A phenylalanine closes the target chain, offering an aromatic ring that two helices of the binder gather around. The target is a DUF177 domain-containing protein from Thermodesulfobium, and its partner is a 67-residue minibinder with three helices.

Target sequence: MRVDVSQILDDVGSSIRIKTQEAAQFDEPSLEFCSPIDFDLTLTNVGKAILVQGKIKGTLVMECAICLNKFKQKIEFELNDEFVKGKPNEDQFAIHGKEIDLSELLRQEFLLWFPMKPVCVLCREDIKEVNISGSTKKASF

Starting binder: MDEFYLRRVEAYKLKVLRKLRRAGLGGSEKWKKVERLFNIYRVLLKKYPSERVFERFIEALEKALEQ

Backbone model:
């Protein structure tokens, strides 16, 4: 999850594109990946920070909340997050040397986008025949 | 297992605080409301680690951000 930003670190307005696949490099016991994470990111020097923008795709093994069978679920989301050049506050991410470590950001994002109630395809069909006014919540802020 | 909801609440809190800081609202009333809500729901989710309690945290957080 480490990205070399030495090319852009001293050149405000410059950017690099990272399109790659890497295994998850963070310790989160609730997140079971069944494939490498897909990264399609643009990193831009915006002066006091490196801005990370783009798409992340991961496929996880989850346990169905209804039938308890394991199933595969894709999670996709966009990043729009800053890594500051100086001392970070508690909520912020920082650049370390000439690298950005995306590991903690990704851990937080996958936890945020993890479904509240994982339901496999088969049980999803059964839910359609029952009251659908149920409380599926989308992530929003 | 019990700490899964706690780690999710922490991720949500940090995401919101980062958005507030980028909007110039660090240390604001909204910022303080978010911190208070996190502290309340952290305690509740330790006692009642349920989807329903977590949903209530998300709802309260969204309401606090509206005004």
């Amino acid at each position: 999850m480490r990205v070399d930003v030495s090319q852009i670190l001293d050149d405000v307005g410059s950017s690099i594109r990272i399109k790659t696949q890497e295994a998850a490099q963070f310790d989160e016991p609730s997140l079971e990946f069944c494939s490498p994470i897909d990264f399609d990111l643009t990193l831009t020097n915006v002066g006091k920070a490196i801005l990370v923008q783009g798409k992340i795709k991961g496929t996880l093994v989850m346990e169905c909340a209804i039938c308890l069978n394991k199933f595969k679920q894709k999670i996709e989301f966009e990043l729009n997050d800053e890594f500051v050049k100086g001392k970070p506050n508690e909520d912020q991410f920082a650049i370390h040397g000439k690298e950005i470590d995306l590991s903690e950001l990704l851990r937080q994002e996958f936890l945020l986008w993890f479904p509240m109630k994982p339901v496999c395809v088969l049980c999803r069909e059964d839910i359609k025949e029952v009251n659908i006014s149920g409380s599926t919540k989308k992530a929003s802020f | 297992m019990d700490e899964f909801y706690l780690r999710r609440v922490e991720a949500y809190k940090l995401k919101v605080l980062r958005k507030l800081r980028r909007a110039g609202l660090g240390g604001s009333e909204k910022w303080k409301k978010v911190e208070r809500l996190f502290n309340i729901y952290r305690v509740l989710l330790k006692k009642y680690p349920s989807e329903r309690v977590f949903e209530r945290f998300i709802e309260a957080l969204e309401k606090a951000l509206e005004q």

All structures and binding outcomes here are computational estimates, and none has been measured.

Binder helix 1 runs from the target's hydrophobic L111, L112 and F114 to its acidic D81, E82 and D91. Helix 3 covers target M116, and both helices meet that terminal phenylalanine, F141. Each trial makes replacements in the parent sequence, meaning the best binder so far.

## Trial 1

Q: What does R7Y/R8Y/E55S do?

A: It is predicted to bind far more weakly. In the parent's helix 1, R7 forms a salt bridge with target E28 and a hydrogen bond to S30, while binder R8 bonds to the backbone of target L111 and F114. Helix 3's E55 rests on target M116. Tyrosine cannot make a salt bridge, but the variant has no reliable pose to show which loss matters.

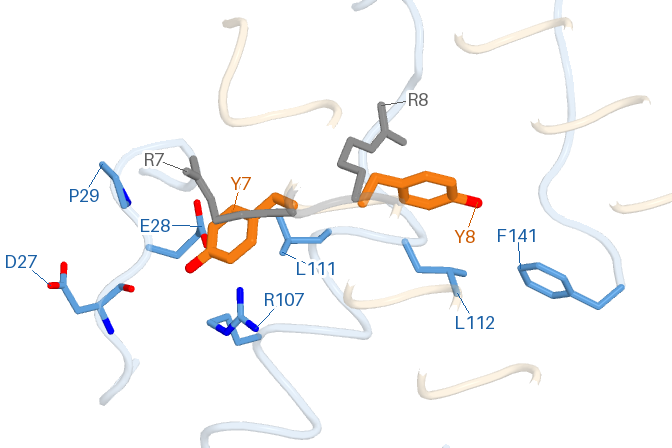
R7Y/R8Y overlaid on the parent's pose, with old side chains gray, new ones orange and target residues, including E28, R107 and L111, blue. These views use one predicted model apiece and draw its polar contacts as dashes; the text follows the consensus of the predictions, so the two can differ.

## Trial 2

Q: How does Y12Q/E59D fare?

A: Predicted affinity falls sharply. Y12 on helix 1 lies against target L112 and F141 and hydrogen-bonds to the L112 backbone. Glutamine holds no lasting contact, and the binder sits differently. Since position 59 on helix 3 engages nothing in either form, lost hydrophobic packing at 12 is the likelier cause.

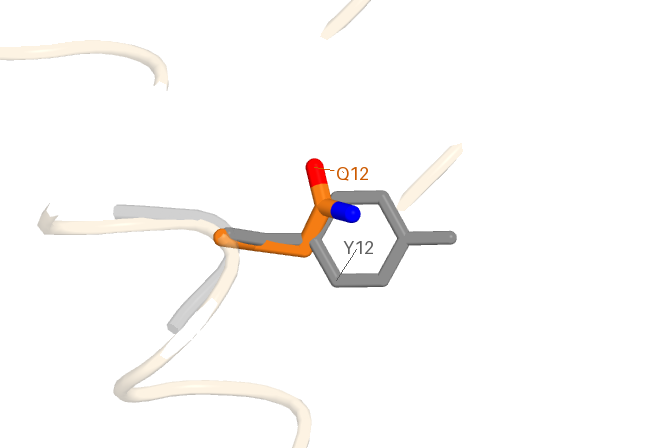
Y12Q, with the old binder overlaid on the new pose and no target residue near enough to draw.

## Trial 3

Q: What follows from R22H/E59Q?

A: The ranking hardly moves, and the parent sequence stays. R22, late in helix 1, pairs with target E82 and bonds to the N80 backbone, whereas histidine only grazes E82. Binder Q59 makes no stable contact. The salt bridge seems dispensable here, perhaps because water competes for it.

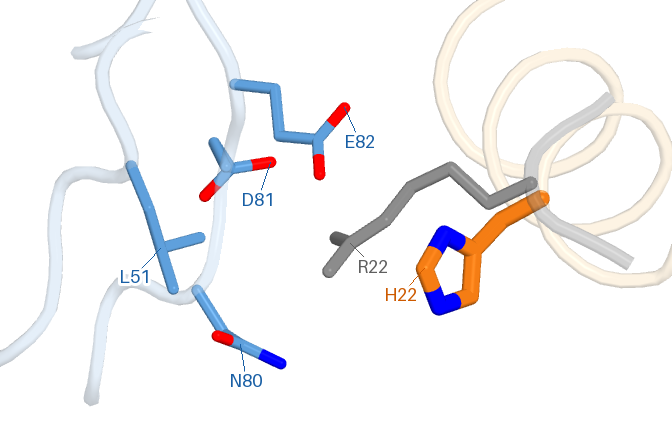
R22H beside target L51, N80, D81 and E82.

## Trial 4

Q: Where does R8M/W31A/E59N rank?

A: It ranks worse. Binder M8 trades arginine's backbone hydrogen bonds for packing against target M116, and binder N59 gains a hydrogen bond to target K137. W31 on helix 2 only brushes target D91, but shrinking it to alanine may loosen the binder's own fold. These effects cannot be separated.

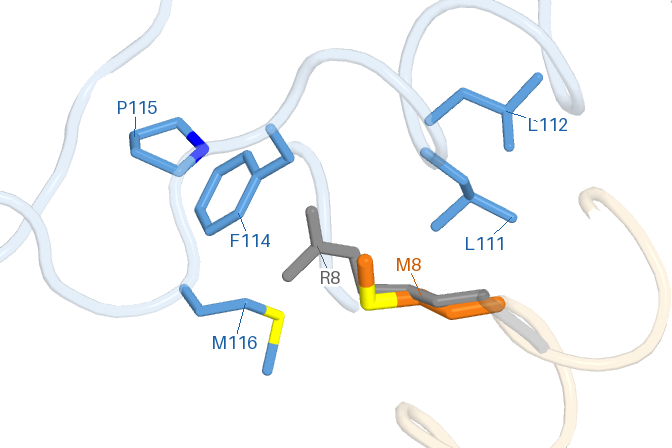
R8M among target L111, L112, F114 and M116.

## Trial 5

Q: What comes of K19V/W31G/E55Q?

A: The result is a predicted loss. Valine on helix 1 gives up lysine's contact with target F141, and binder Q55 scarcely reaches target M116. The bridge from binder R22 to target E82 also disappears. Glycine, a poor helix former, may additionally unsettle helix 2.

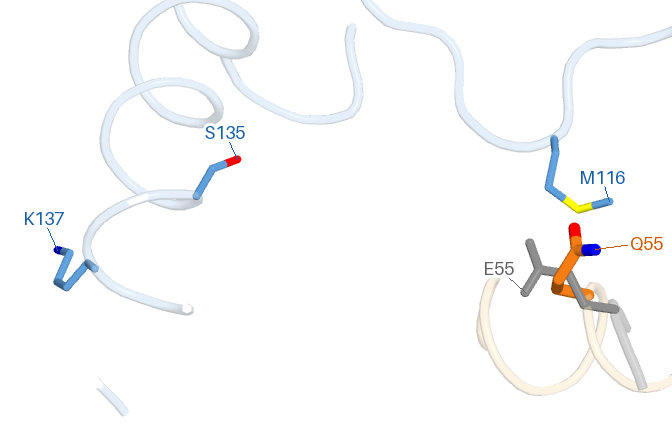
E55Q near target M116, S135 and K137.

## Trial 6

Q: How does R8M/E62F compare with the parent sequence?

A: It ranks far worse. Methionine cannot supply R8's hydrogen bonds, and a large ring replaces a helix 3 glutamate that skims target K138 and S140. With no trustworthy pose, the contacts leave the size of the drop unexplained.

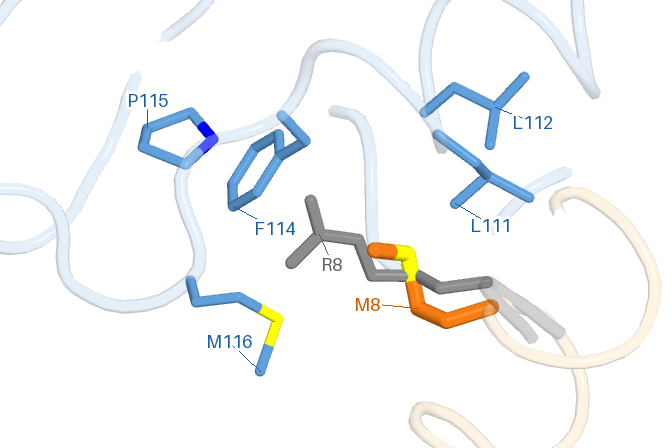
R8M with target L111, F114, P115 and M116.

## Trial 7

Q: What happens with L14H/K19F, both on helix 1?

A: Predicted affinity is about level, and neither replacement is kept. Position 14 swaps packing against target D91 for a hydrogen bond to Q108, while binder F19 finds no steady partner. Target D81 switches its salt bridge from binder K15 to R18, and packing around target F141 thins. Gains and losses plausibly cancel.

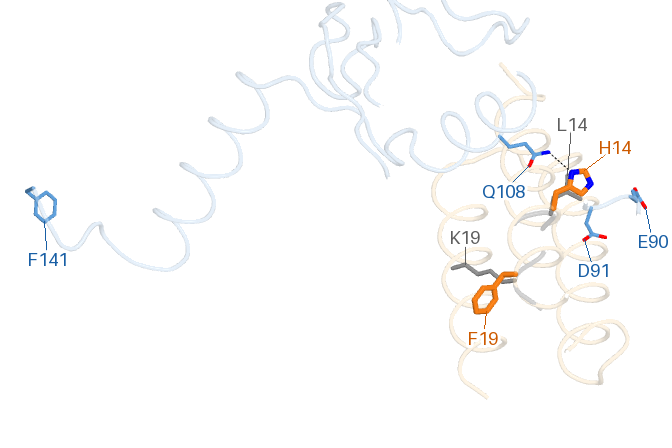
L14H/K19F with target E90, D91, Q108 and F141.

## Trial 8

Q: What is the effect of R7Y/F54I?

A: The pair is predicted to weaken binding greatly. It removes the charge facing target E28 and the helix 3 ring lying on target M116. No dependable pose emerges, so either or both could be responsible.

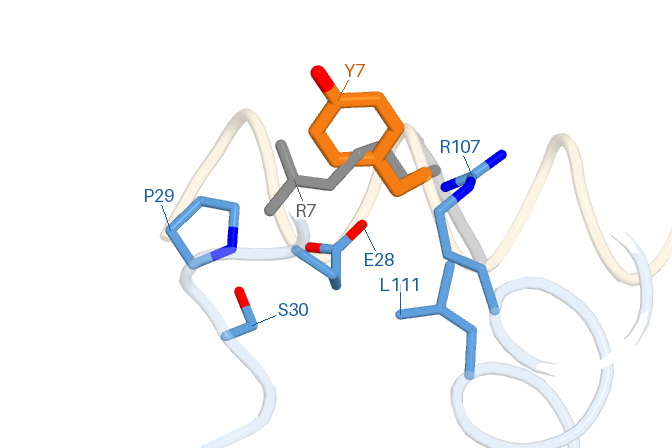
R7Y overlaid on the parent's pose, near target E28, S30 and R107.

## Trial 9

Q: And R8M/E55M/E62I?

A: This brings a large predicted loss. Charged side chains on helices 1 and 3 all become nonpolar, and the binder cannot be placed with confidence. Added hydrophobicity around target M116 and K138 is apparently not enough by itself.

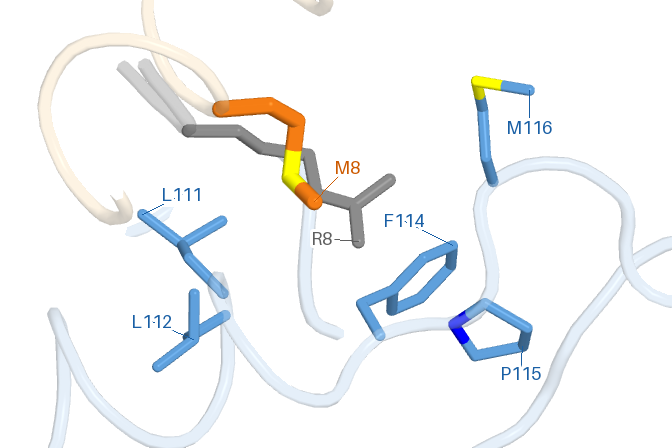
R8M near target L111, L112, F114 and M116.

## Trial 10

Q: How does L14I/F54I/E55Y turn out?

A: It is predicted to bind much more weakly. In the parent, L14 meets target D91, while binder F54 and E55 cover target M116. Isoleucine branches close to the backbone and may suit these helices poorly. Both variants carrying F54I lack a reliable pose, though neither isolates it.

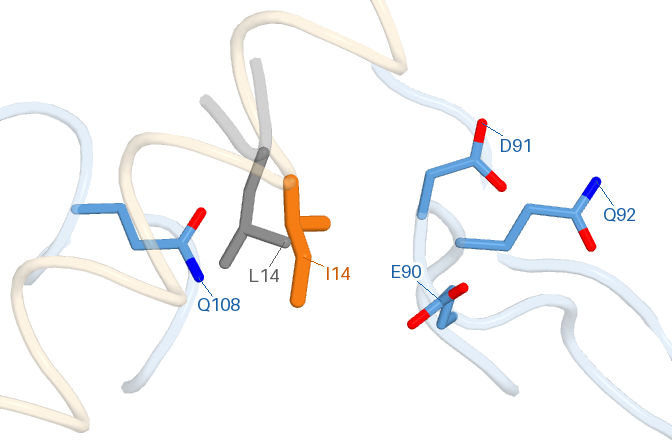
L14I beside target E90, D91, Q92 and Q108.

## Trial 11

Q: What does R8M/Y12L do?

A: Predicted affinity rises, and this becomes the parent sequence. Binder M8 settles against target M116 and K138. One helical turn along, L12 keeps tyrosine's packing with target L112 and F141 and adds K138. Binder F4 and Y5 also reach target M116, and binder K15 bonds to the target's A139 backbone while losing its bridge to D81.

Nonpolar fit seems to outweigh the hydrogen bonds surrendered at 8 and 12. Because R8M also appears in variants that rank worse, the benefit may lie in leucine or in the pairing.

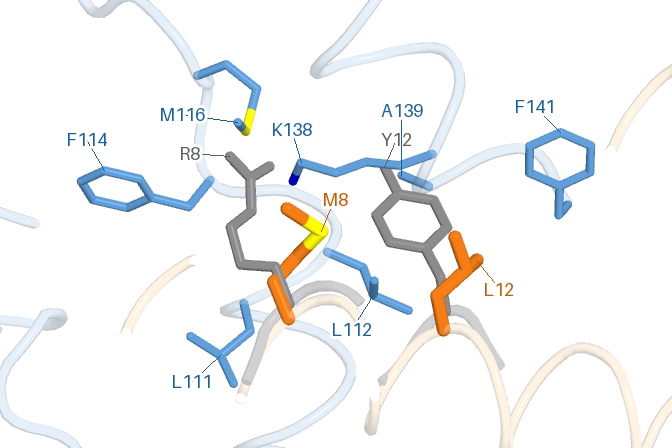
R8M/Y12L among target L112, M116, K138 and F141.

## Trial 12

Q: Where does L12R/F38Y land?

A: It ranks worse. Binder R12 still touches target L112 but loses K138 and F141, and binder M8 also lets go of target K138. Position 38 on helix 2 stays off the target. As with glutamine, a polar side chain at 12 seems ill suited to this hydrophobic patch.

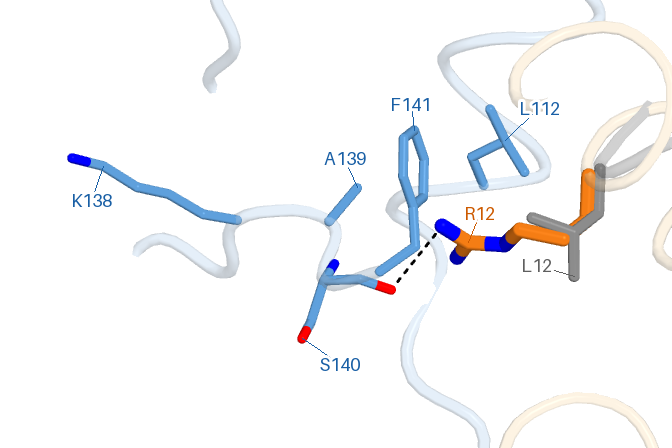
L12R with target L112, K138 and F141.

## Trial 13

Q: What follows from R21Y/E62M?

A: Predicted affinity drops steeply. In this parent, helix 1's R21 bridges to target D91 and lies along N89 and Q92, while binder E62 bridges to target K137 and touches F141. Removing both charges is a plausible cause, although the variant's pose is too uncertain to confirm it.

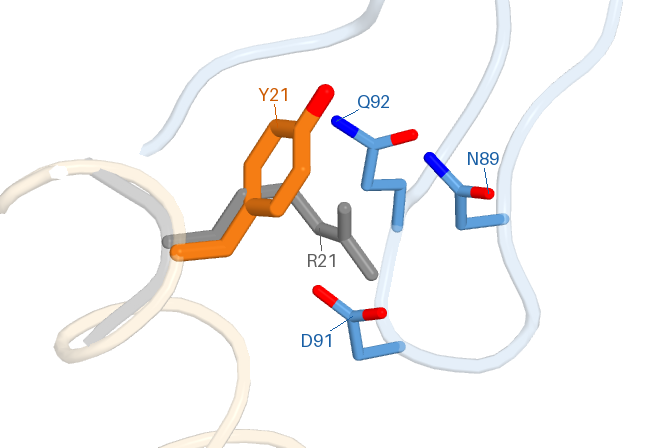
R21Y overlaid on the parent's pose, beside target N89, D91 and Q92.

## Trial 14

Q: How does L17I/I58A/L61H fare?

A: It ranks far worse. The parent's I58 and L61 on helix 3 cradle target F141, with I58 also against target K137 and K138, and helix 1's L17 touches target D91. Alanine removes bulk and histidine adds polarity, probably spoiling the ring's seat, but no convincing pose is available to check.

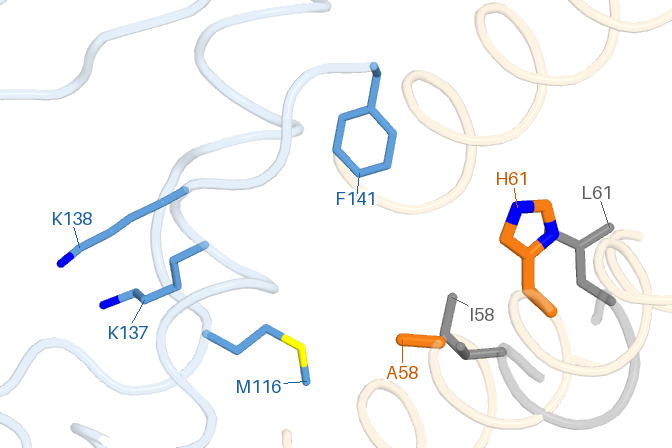
I58A/L61H near target M116, K137, K138 and F141.

## Trial 15

Q: What about K19Q/L65Q?

A: Predicted binding is essentially unchanged, so the parent sequence stands. Binder Q19 preserves lysine's packing and backbone hydrogen bond with target F141, and Q65, near the end of helix 3, still touches that residue. These positions appear to tolerate a neutral polar side chain.

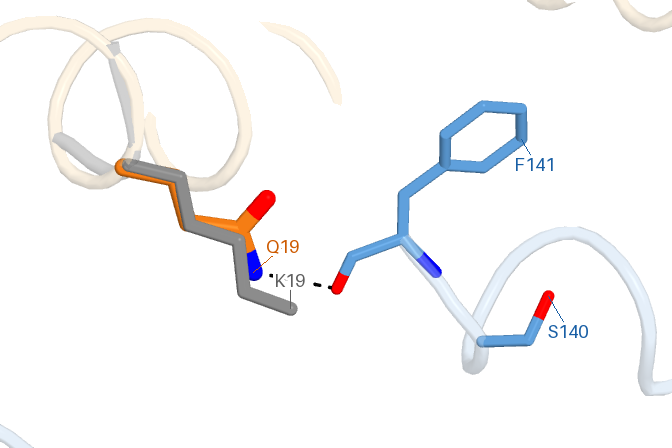
K19Q beside target S140 and F141.

## Trial 16

Q: What comes of F4L/F38Y/R42K?

A: It is a predicted gain, and all three replacements carry forward. L4, early in helix 1, keeps target S30 but gives up L111, F114 and M116. Elsewhere, binder V16 regains target F141 and binder E51 regains target M116. Helix 2's positions 38 and 42 remain out of contact. The contacts do not clearly explain the gain or single out a replacement.

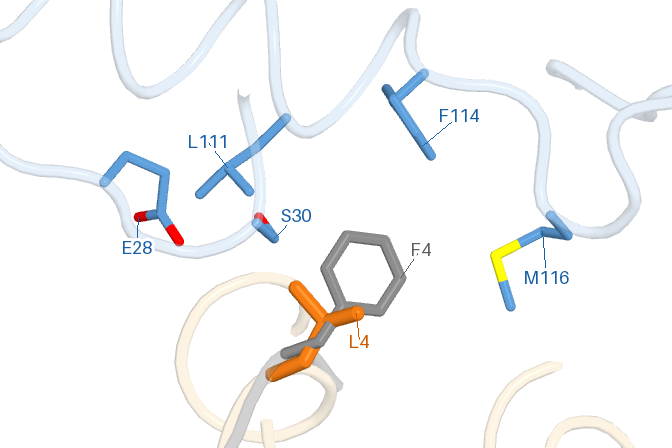
F4L with target E28, S30, L111, F114 and M116.

## Trial 17

Q: What happens with W31F/Y48D?

A: The variant is predicted to bind more tightly and becomes the parent sequence. Binder F31, like tryptophan, merely brushes target D91, and loop position 48 has no stable target contact before or after. Binder R7 recovers its hydrogen bond to target S30 and binder L14 shifts from target E90 to Q108, while binder K15 loses its bond to target A139. The effect is probably indirect, perhaps through how the helices settle.

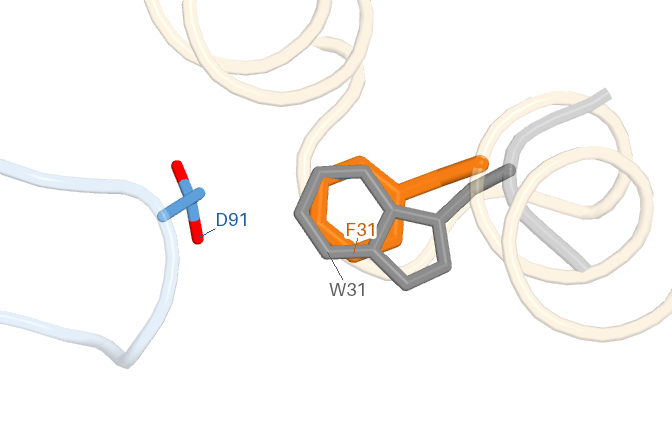
W31F near target D91.

## What the target wants

The best design carries F4L/R8M/Y12L/W31F/F38Y/R42K/Y48D. It ranks far better than the start and has a confidently predicted interface.

Final binder: MDELYLRMVEALKLKVLRKLRRAGLGGSEKFKKVERLYNIYKVLLKKDPSERVFERFIEALEKALEQ

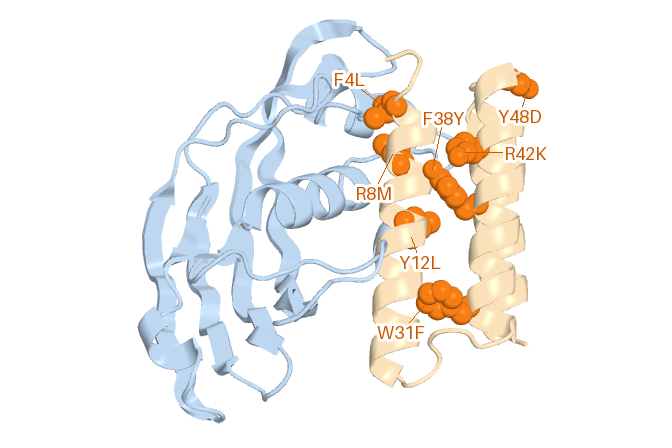
The whole final complex, with the target pale blue, the binder pale orange and side chains that differ from the start as orange spheres.

The predictions favor a fitted hydrophobic surface against target L112, M116, F141 and the side of K138. The binder supplies it with M8 and L12 together, supported by V16, an aromatic F54, and aliphatic I58 and L61. Around this, they favor complementary charges: binder R7, K15, R18 and R21 facing target E28, E109, D81 and D91 respectively, and binder E62 facing target K137.

Binder positions 19, 22 and 65 look more forgiving, and leucine serves at 4. The predictions argue against polar residues at 12, tyrosine at 7 or 21, nonpolar residues at 62, smaller or more polar side chains at 54, 58 and 61, and a tiny residue in place of the ring at 31. Since every trial combines replacements, each of these preferences remains an inference.